# Nanobody variants against a Bdellovibrionales acylphosphatase

The target was an acylphosphatase from unclassified Bdellovibrionales.

Target sequence: MQCFKFVVSGRVQGVCFRASTVRFVTKTHLNIRGYVKNVSNGDVEVLAQGDSESLDVLHGWLKKGPPLAKVLSVKVVKIDSFCNYDDFKITY

Starting nanobody (both chains numbered sequentially): QVQLVESGGGLVQAGGSLRLSCAASGFTSPIDAMAWYRQAPGKEREWVAAIYVSTGGTKYADSVKGRFTISRDNAKNTVYLQMNSLKPEDTAVYYCYVYQDEEYWGQGTQVTVSA

This is the structural model for those sequences.
């Protein structure tokens, strides 16, 4: 199990990005725990705990996002500290 | 229009094998994931296996790990479920599923496993 933070930049707020991320993770049964949230600078932050395959899949989806989004970049940061989540949900 | 057409269901004895197929057509954007679900009489529909298009990665429900294999023909948008060592508990209607921003469902194919 690994923990990563994805910082998604572009036109990504106000386009159902957070809800769509939760739907993708849950409806396609990715083994991902963590959260997705809006950041005040206009980015979307995704903290994801999971196996490497699930994290790769999520990374690939985040590069596209929902139909109304325009993703310009996805920054990936490995988190070496404690990551302990039971579900995957929107946070604020 | 989007169509999902399942095939390969039938009656088989316990310990036997079946291969399900689902042809997906009518999608105008790349598919994100394909999967199989099943629903036994009187039970909730349950997820069985998924394949994720971006990586080709696969995942399985615990009840089918080691017995079922999901795979995909990239050229045809066709997903398969190879079901080996079948048990009576696997008896269900099996549904093809595609995720492309929304959920899409097939009409299902019956699998019956007799003791």
């Amino acid at each position: 199990m690994q923990c990563f933070k994805f910082v998604v930049s572009g036109r990504v707020q106000g386009v159902c990005f957070r809800a769509s991320t939760v739907r993708f993770v849950t409806k396609t049964h990715l083994n991902i725990r963590g959260y997705v949230k809006n950041v005040s600078n206009g980015d979307v932050e995704v903290l994801a705990q999971g196996d490497s395959e699930s994290l790769d899949v999520l990374h690939g989806w985040l590069k596209k996002g929902p139909p109304l989004a325009k993703v310009l970049s996805v920054k990936v940061v490995k988190i070496d500290s404690f990551c302990n989540y039971d579900d995957f949900k929107i946070t604020y | 229009q989007v169509q999902l057409v399942e095939s390969g269901g039938g009656l088989v004895q316990a310990g036997g094998s079946l291969r399900l197929s689902c042809a997906a057509s009518g999608f105008t954007s790349p598919i994100d994931a394909m999967a199989w679900y099943r629903q036994a009489p009187g039970k909730e529909r349950e997820w069985v296996a998924a394949i994720y298009v971006s990586t080709g990665g696969t995942k399985y429900a615990d009840s089918v790990k080691g017995r079922f294999t999901i795979s995909r023909d990239n050229a045809k948008n066709t997903v398969y479920l190879q079901m080996n060592s079948l048990k009576p508990e696997d008896t269900a209607v099996y549904y093809c599923y595609v995720y492309q921003d929304e959920e899409y469902w097939g009409q299902g194919t019956q699998v019956t496993v007799s003791a």

All structures were computed rather than measured, and each effect on binding is a prediction drawn from the modelled interface.

## Contacts across the binding loops

The first variant carried G57W in CDR2, where the glycine only grazed target E53. It was predicted to bind more tightly and became the parent. The tryptophan lay against target E53 and V57, probably covering surface that glycine had left exposed. Binder K59 exchanged its links to target D51 and S54 for a hydrogen bond to the backbone of target H29, and binder D101 gained a backbone hydrogen bond to target R23.

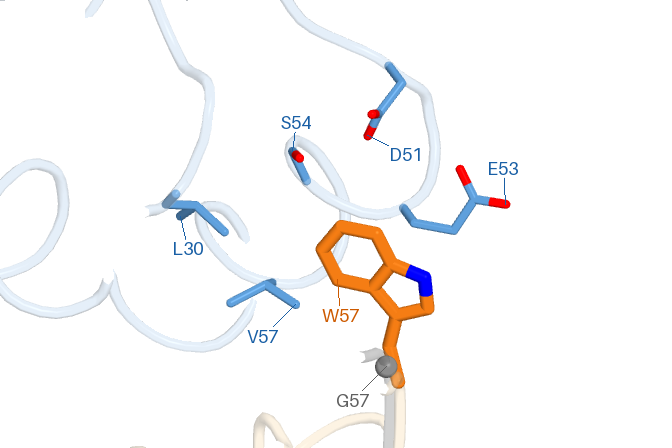
G57W near target E53 and V57, with the old side chain in gray, the new one in orange and target residues in blue. Each close-up shows one of several predicted models, with close polar atoms joined by dashes; the text counts only contacts that most of the models share.

Y99L replaced a CDR3 tyrosine that rested on target F24, K27 and T28. The mutation was predicted to weaken binding and was not kept. Leucine touched target R23 and F24 but missed K27 and T28, while binder Y37 lost its hydrogen bond to target H29. The longer, flat ring may be needed to span this stretch of helix.

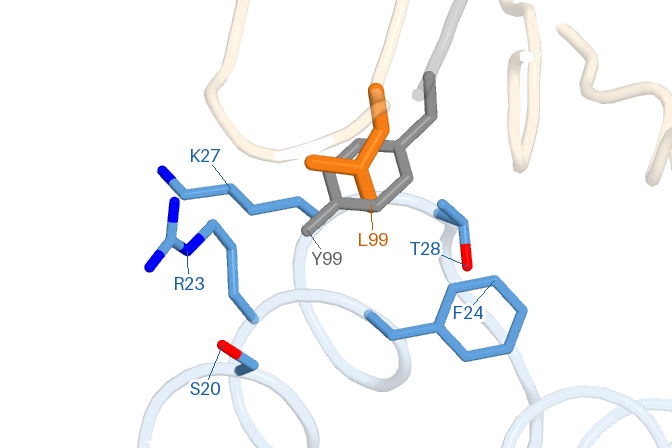
Y99L with target R23, F24, K27 and T28.

In CDR1, D32N changed an aspartate that touched target F24 and W61 and formed a salt bridge with target K64. The result was a predicted loss, so the aspartate stayed. Asparagine retained both aromatic contacts but not the salt bridge. Because the two side chains are nearly the same size, the missing charge was the likely cause.

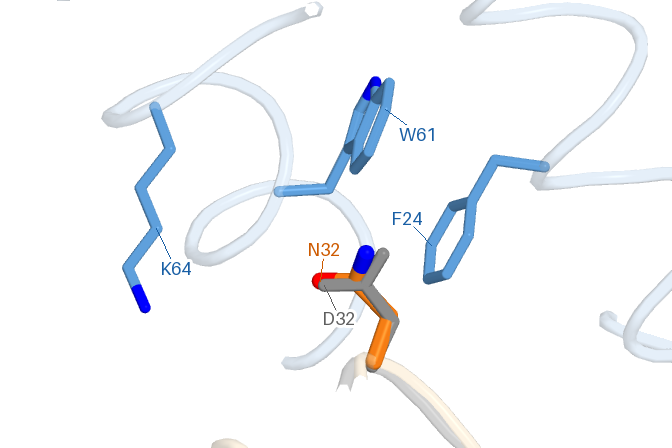
D32N with target F24, W61 and K64.

Y52R altered a CDR2 tyrosine that sat among target T28, L30 and V57 and hydrogen-bonded to the T28 backbone. This variant was a far poorer predicted binder and was set aside. No reliable placement on the target emerged, so its contacts could not be read. A flexible, charged arginine would plausibly be ill suited to a site lined by leucine and valine.

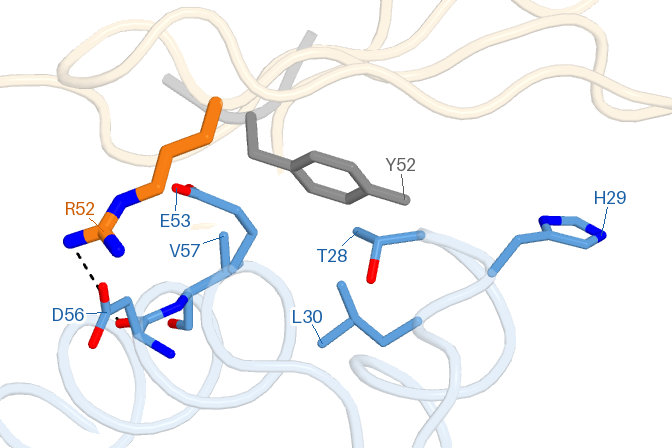
Y52R with target T28, H29, L30 and V57.

Y97S shortened a CDR3 tyrosine that hydrogen-bonded to the backbone of target K27. Predicted binding was essentially unchanged, and the parent was retained. Serine made no consistent contact with the target, suggesting that the tyrosine's hydrogen bond contributed little.

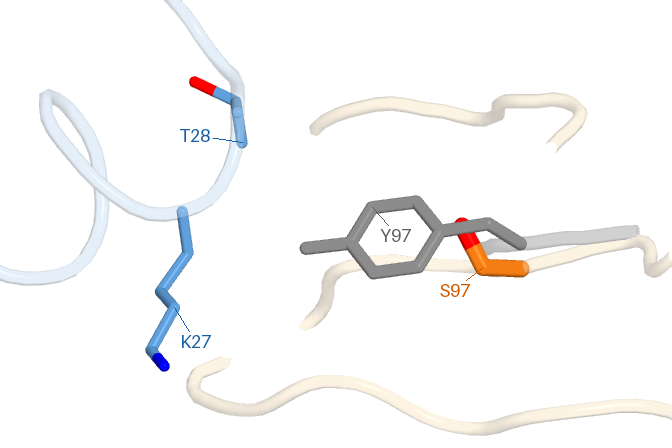
Y97S with target K27 and T28.

## Combinations in CDR1, CDR2 and CDR3

D32R/Y52F/T55A changed the salt-bridge partner of target K64, the tyrosine bonded to the target T28 backbone, and a CDR2 threonine touching target D56 and V57. The combination was predicted to bind much more weakly and was dropped. Arginine lay against target W61 and K64 and bonded to the G65 backbone, but put like charges together. Phenylalanine preserved the nonpolar contacts without the hydrogen bond, and alanine only brushed target V57. Any of these changes could have contributed.

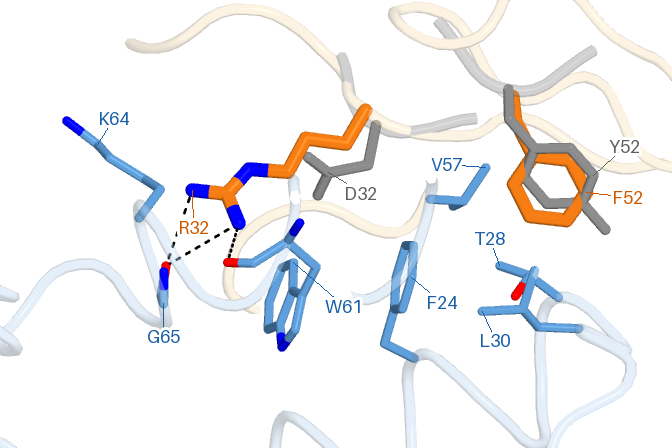
Y52F and D32R with target F24, T28, L30, V57, W61 and K64.

Y99V/D101P/E103T remodelled CDR3, where Y99 covered target F24, K27 and T28, D101 met target R23 and P67, and E103 formed a salt bridge with target K27. A large predicted loss ruled it out. Proline preserved the aspartate's contacts, but valine reached only target F24, and threonine gave up K27 for a glancing contact with R23. Reduced coverage of the helix and the lost charge pair were both plausible causes.

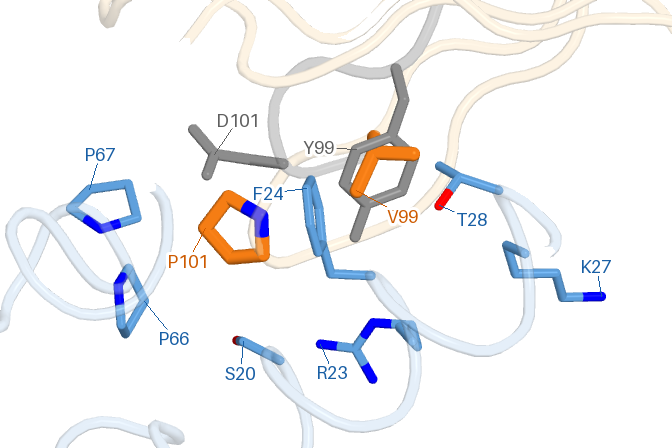
Y99V and D101P with target R23, F24, K27, T28 and P67.

Within CDR2, Y52M/S54W/K59S replaced the tyrosine beside target T28, L30 and V57, a serine grazing target V57, and the lysine bonded to the target H29 backbone. It was expected to hurt binding severely and was not carried forward. The modelled complex was too uncertain to show why, although losing the ring at 52 or crowding at 54 could have played a part.

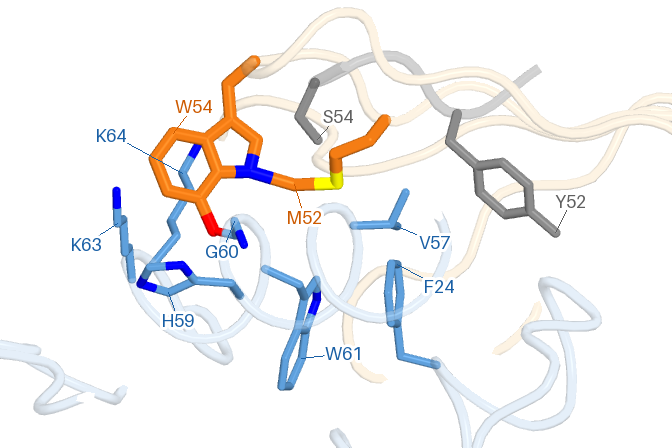
Y52M and S54W with target F24, V57, G60 and W61.

S54N/W57Y/T58K lay in the same loop. Binder S54 was in slight contact with target V57, W57 rested on target E53 and V57, and T58 had no regular partner. This variant was a better predicted binder and became the parent. Asparagine hydrogen-bonded to the target V57 backbone, tyrosine kept the tryptophan's contacts, and lysine, like threonine, did not engage the target. Binder Y52 also gained a bond to the target L30 backbone. The added backbone bonding may explain the result, though no mutation was tested alone.

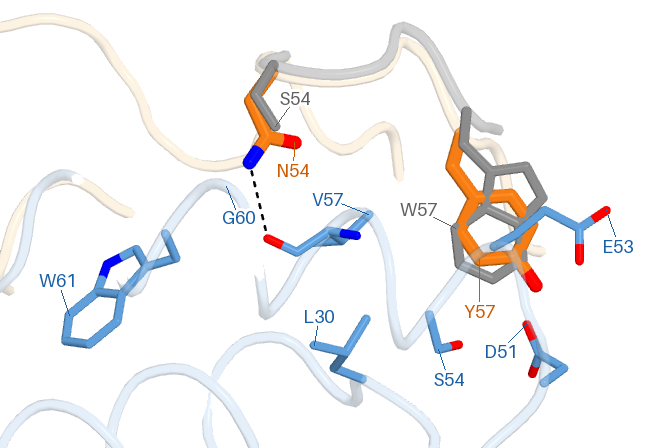
W57Y and S54N with target E53, V57, G60 and W61.

D32E/Y52L/D101E involved the aspartate contacting target F24 and K64, the tyrosine now bonded to the backbone of target T28, H29 and L30, and the aspartate beside target P67. It was predicted to weaken binding greatly and was discarded. No dependable binding geometry was obtained. Both acidic mutations conserved charge, whereas leucine removed a ring and a hydroxyl, making Y52L a reasonable but unproven suspect.

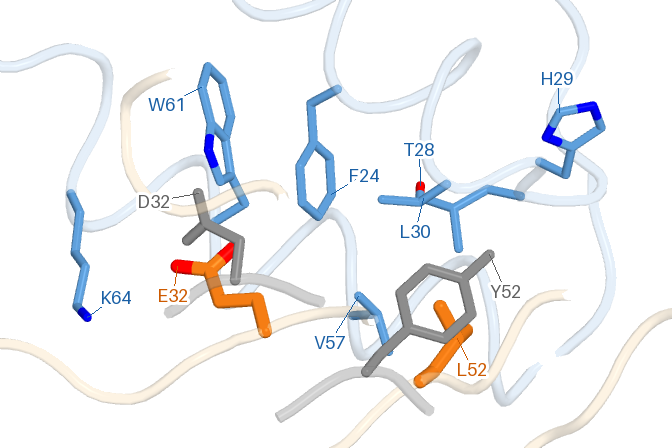
Y52L and D32E with target F24, T28, L30, V57 and K64.

D32F/Y99M/D101E changed those two aspartates together with Y99, which in this parent touched target R23, F24, K27 and T28. The predicted loss was large, and the parent stood. Phenylalanine met target W61 and K64 without a salt bridge, methionine reached only R23 and F24, and glutamate stayed against P67. Binder N54 also lost its hydrogen bond. The changes at 32 and 99 echoed the earlier single mutations there, but their shares could not be separated.

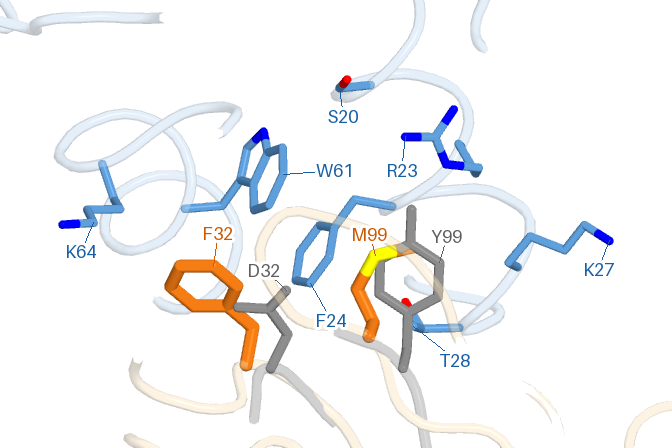
Y99M and D32F with target R23, F24, K27, T28, W61 and K64.

D32I/N54D/Y97F replaced the partner of target K64 and the residues bonded to the backbones of target V57 and K27, respectively. The variant was predicted to bind far more weakly and was not adopted. Isoleucine touched target F24 and W61, phenylalanine lay against K27, and the new aspartate traded its backbone bond for a salt bridge to K64. Pairing that lysine from position 54 was apparently not enough to offset the other changes.

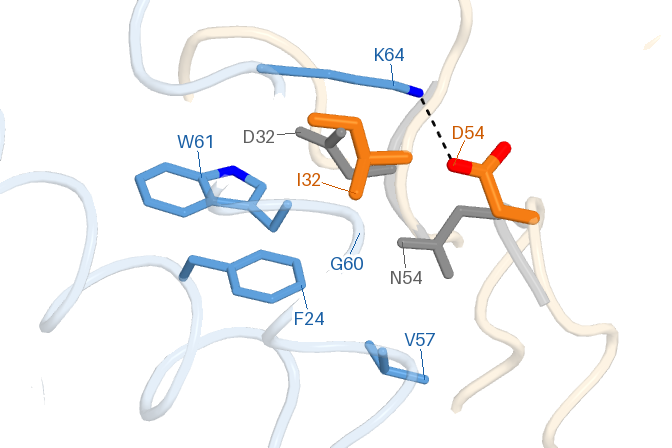
D32I and N54D with target F24, V57, W61 and K64.

## Around target K27, T28 and K64

A33Y enlarged a CDR1 alanine that touched target T28. It was predicted to strengthen binding and was taken into the parent. Tyrosine kept the contact and added a hydrogen bond to the T28 backbone, suggesting room here for a ring with a polar tip. Binder Y97 lost its bond to target K27, consistent with that bond being dispensable.

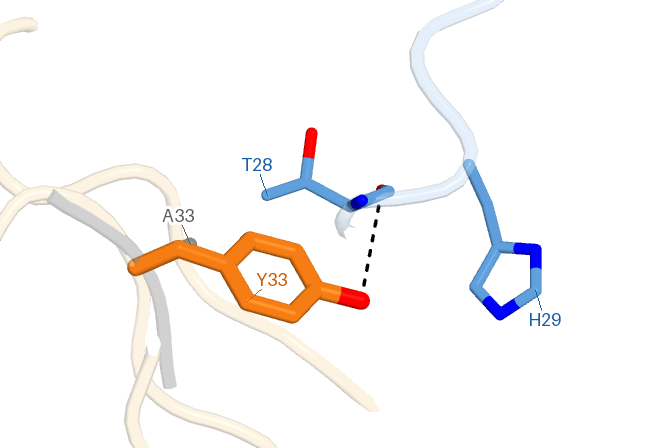
A33Y with target T28 and H29.

E103W replaced the CDR3 glutamate that lay along target K27 and paired with its charge. This mutation was expected to hurt binding substantially and was left out. Tryptophan contacted target R23 and K27, and binder Y97 and D101 regained hydrogen bonds, but the salt bridge disappeared, as did the contact between binder W47 and target H29. An acid probably suited this basic patch better than a bulky ring.

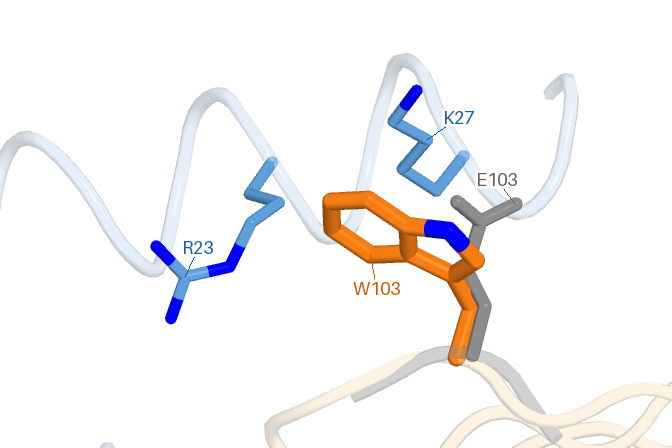
E103W with target R23 and K27.

D32G/T55S/Y99G trimmed the side chains contacting target F24 and K64, D56 and V57, and F24, K27 and T28, respectively. It was a much poorer predicted binder and was not retained. Its position on the target could not be established with confidence. The glycines removed a charge and a ring, and may also have loosened their loops.

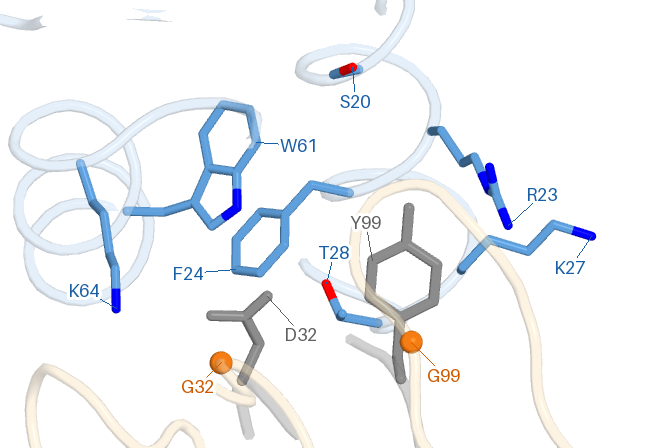
Y99G and D32G with target F24, K27, T28 and K64.

D32G alone removed the side chain that touched target F24 and paired with K64. The variant was predicted to bind more weakly, leaving the parent in place. Glycine made no lasting target contact, again pointing to the value of the salt bridge. The loss was smaller than in the preceding triple variant, implying that T55S, Y99G or both had added to it there.

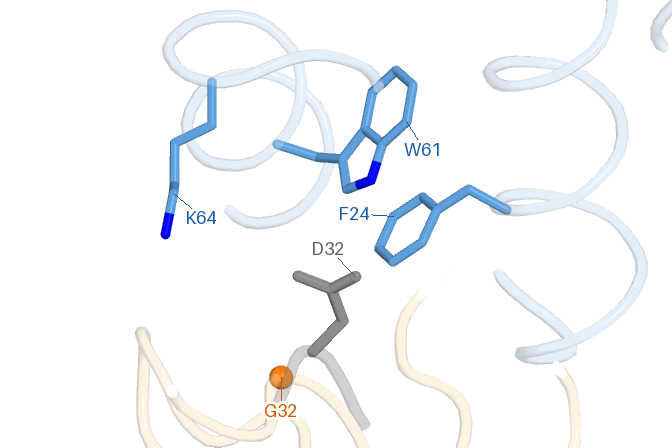
D32G with target F24, W61 and K64.

D32W/Y57N/Y99D changed the same aspartate, the tyrosine over target E53 and V57, and the tyrosine over target F24, K27 and T28. It produced a large predicted loss and was rejected. No trustworthy complex was modelled, so the cause remained uncertain, though the variant had given up the K64 partner and both tyrosine rings at once.

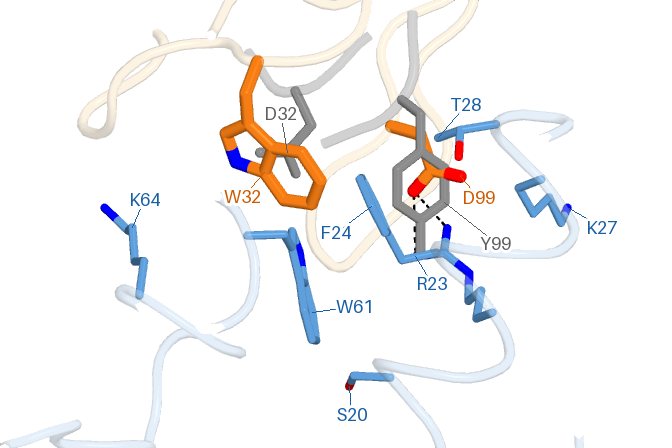
Y99D and D32W with target F24, K27, T28, W61 and K64.

## The interface as a whole

The best design carried A33Y/S54N/G57Y/T58K. It had a confidently modelled interface and was predicted to bind far more tightly than the starting nanobody.

Final sequence: QVQLVESGGGLVQAGGSLRLSCAASGFTSPIDYMAWYRQAPGKEREWVAAIYVNTGYKKYADSVKGRFTISRDNAKNTVYLQMNSLKPEDTAVYYCYVYQDEEYWGQGTQVTVSA

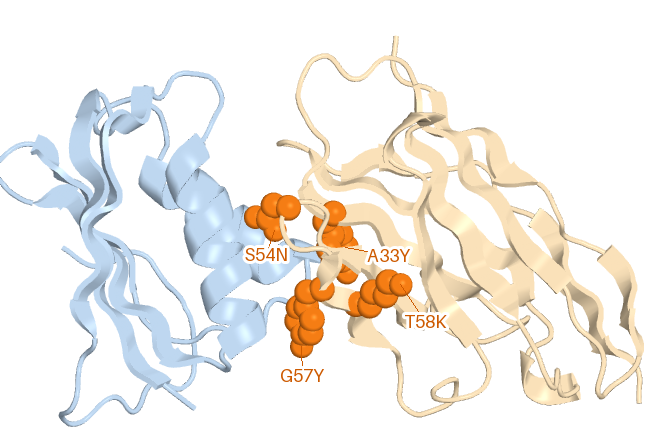
The final complex, with the target in pale blue, the binder in pale orange and side chains that differ from the start as orange spheres.

The predictions favored aromatic side chains across the target's helical surface: tyrosine at binder 33 against target T28, at 52 among T28, L30 and V57, and at 99 over F24, K27 and T28, with tyrosine or tryptophan at 57 over E53 and V57. Every variant lacking Y52 fared much worse, although only arginine was tested alone. Acids were favored at binder 32 and 103, opposite target K64 and K27.

Hydrogen bonds to the target backbone from binder Y33, Y52 and N54 accompanied the predicted gains, though N54 was introduced only in combination. Binder Y37, W47 and K59 surrounded target H29, while T55 and D101 supplied further contacts whose individual value was not isolated. Position 97 tolerated serine, and position 58 made no steady contact.

The predictions argued against neutralizing either lysine-facing acid, even with a large hydrophobic replacement, against putting a positive charge at 52, and against exchanging the ring at 99 for a smaller or aliphatic side chain. They favored adding bulk where a small residue, as at 33 and 57, already faced the target.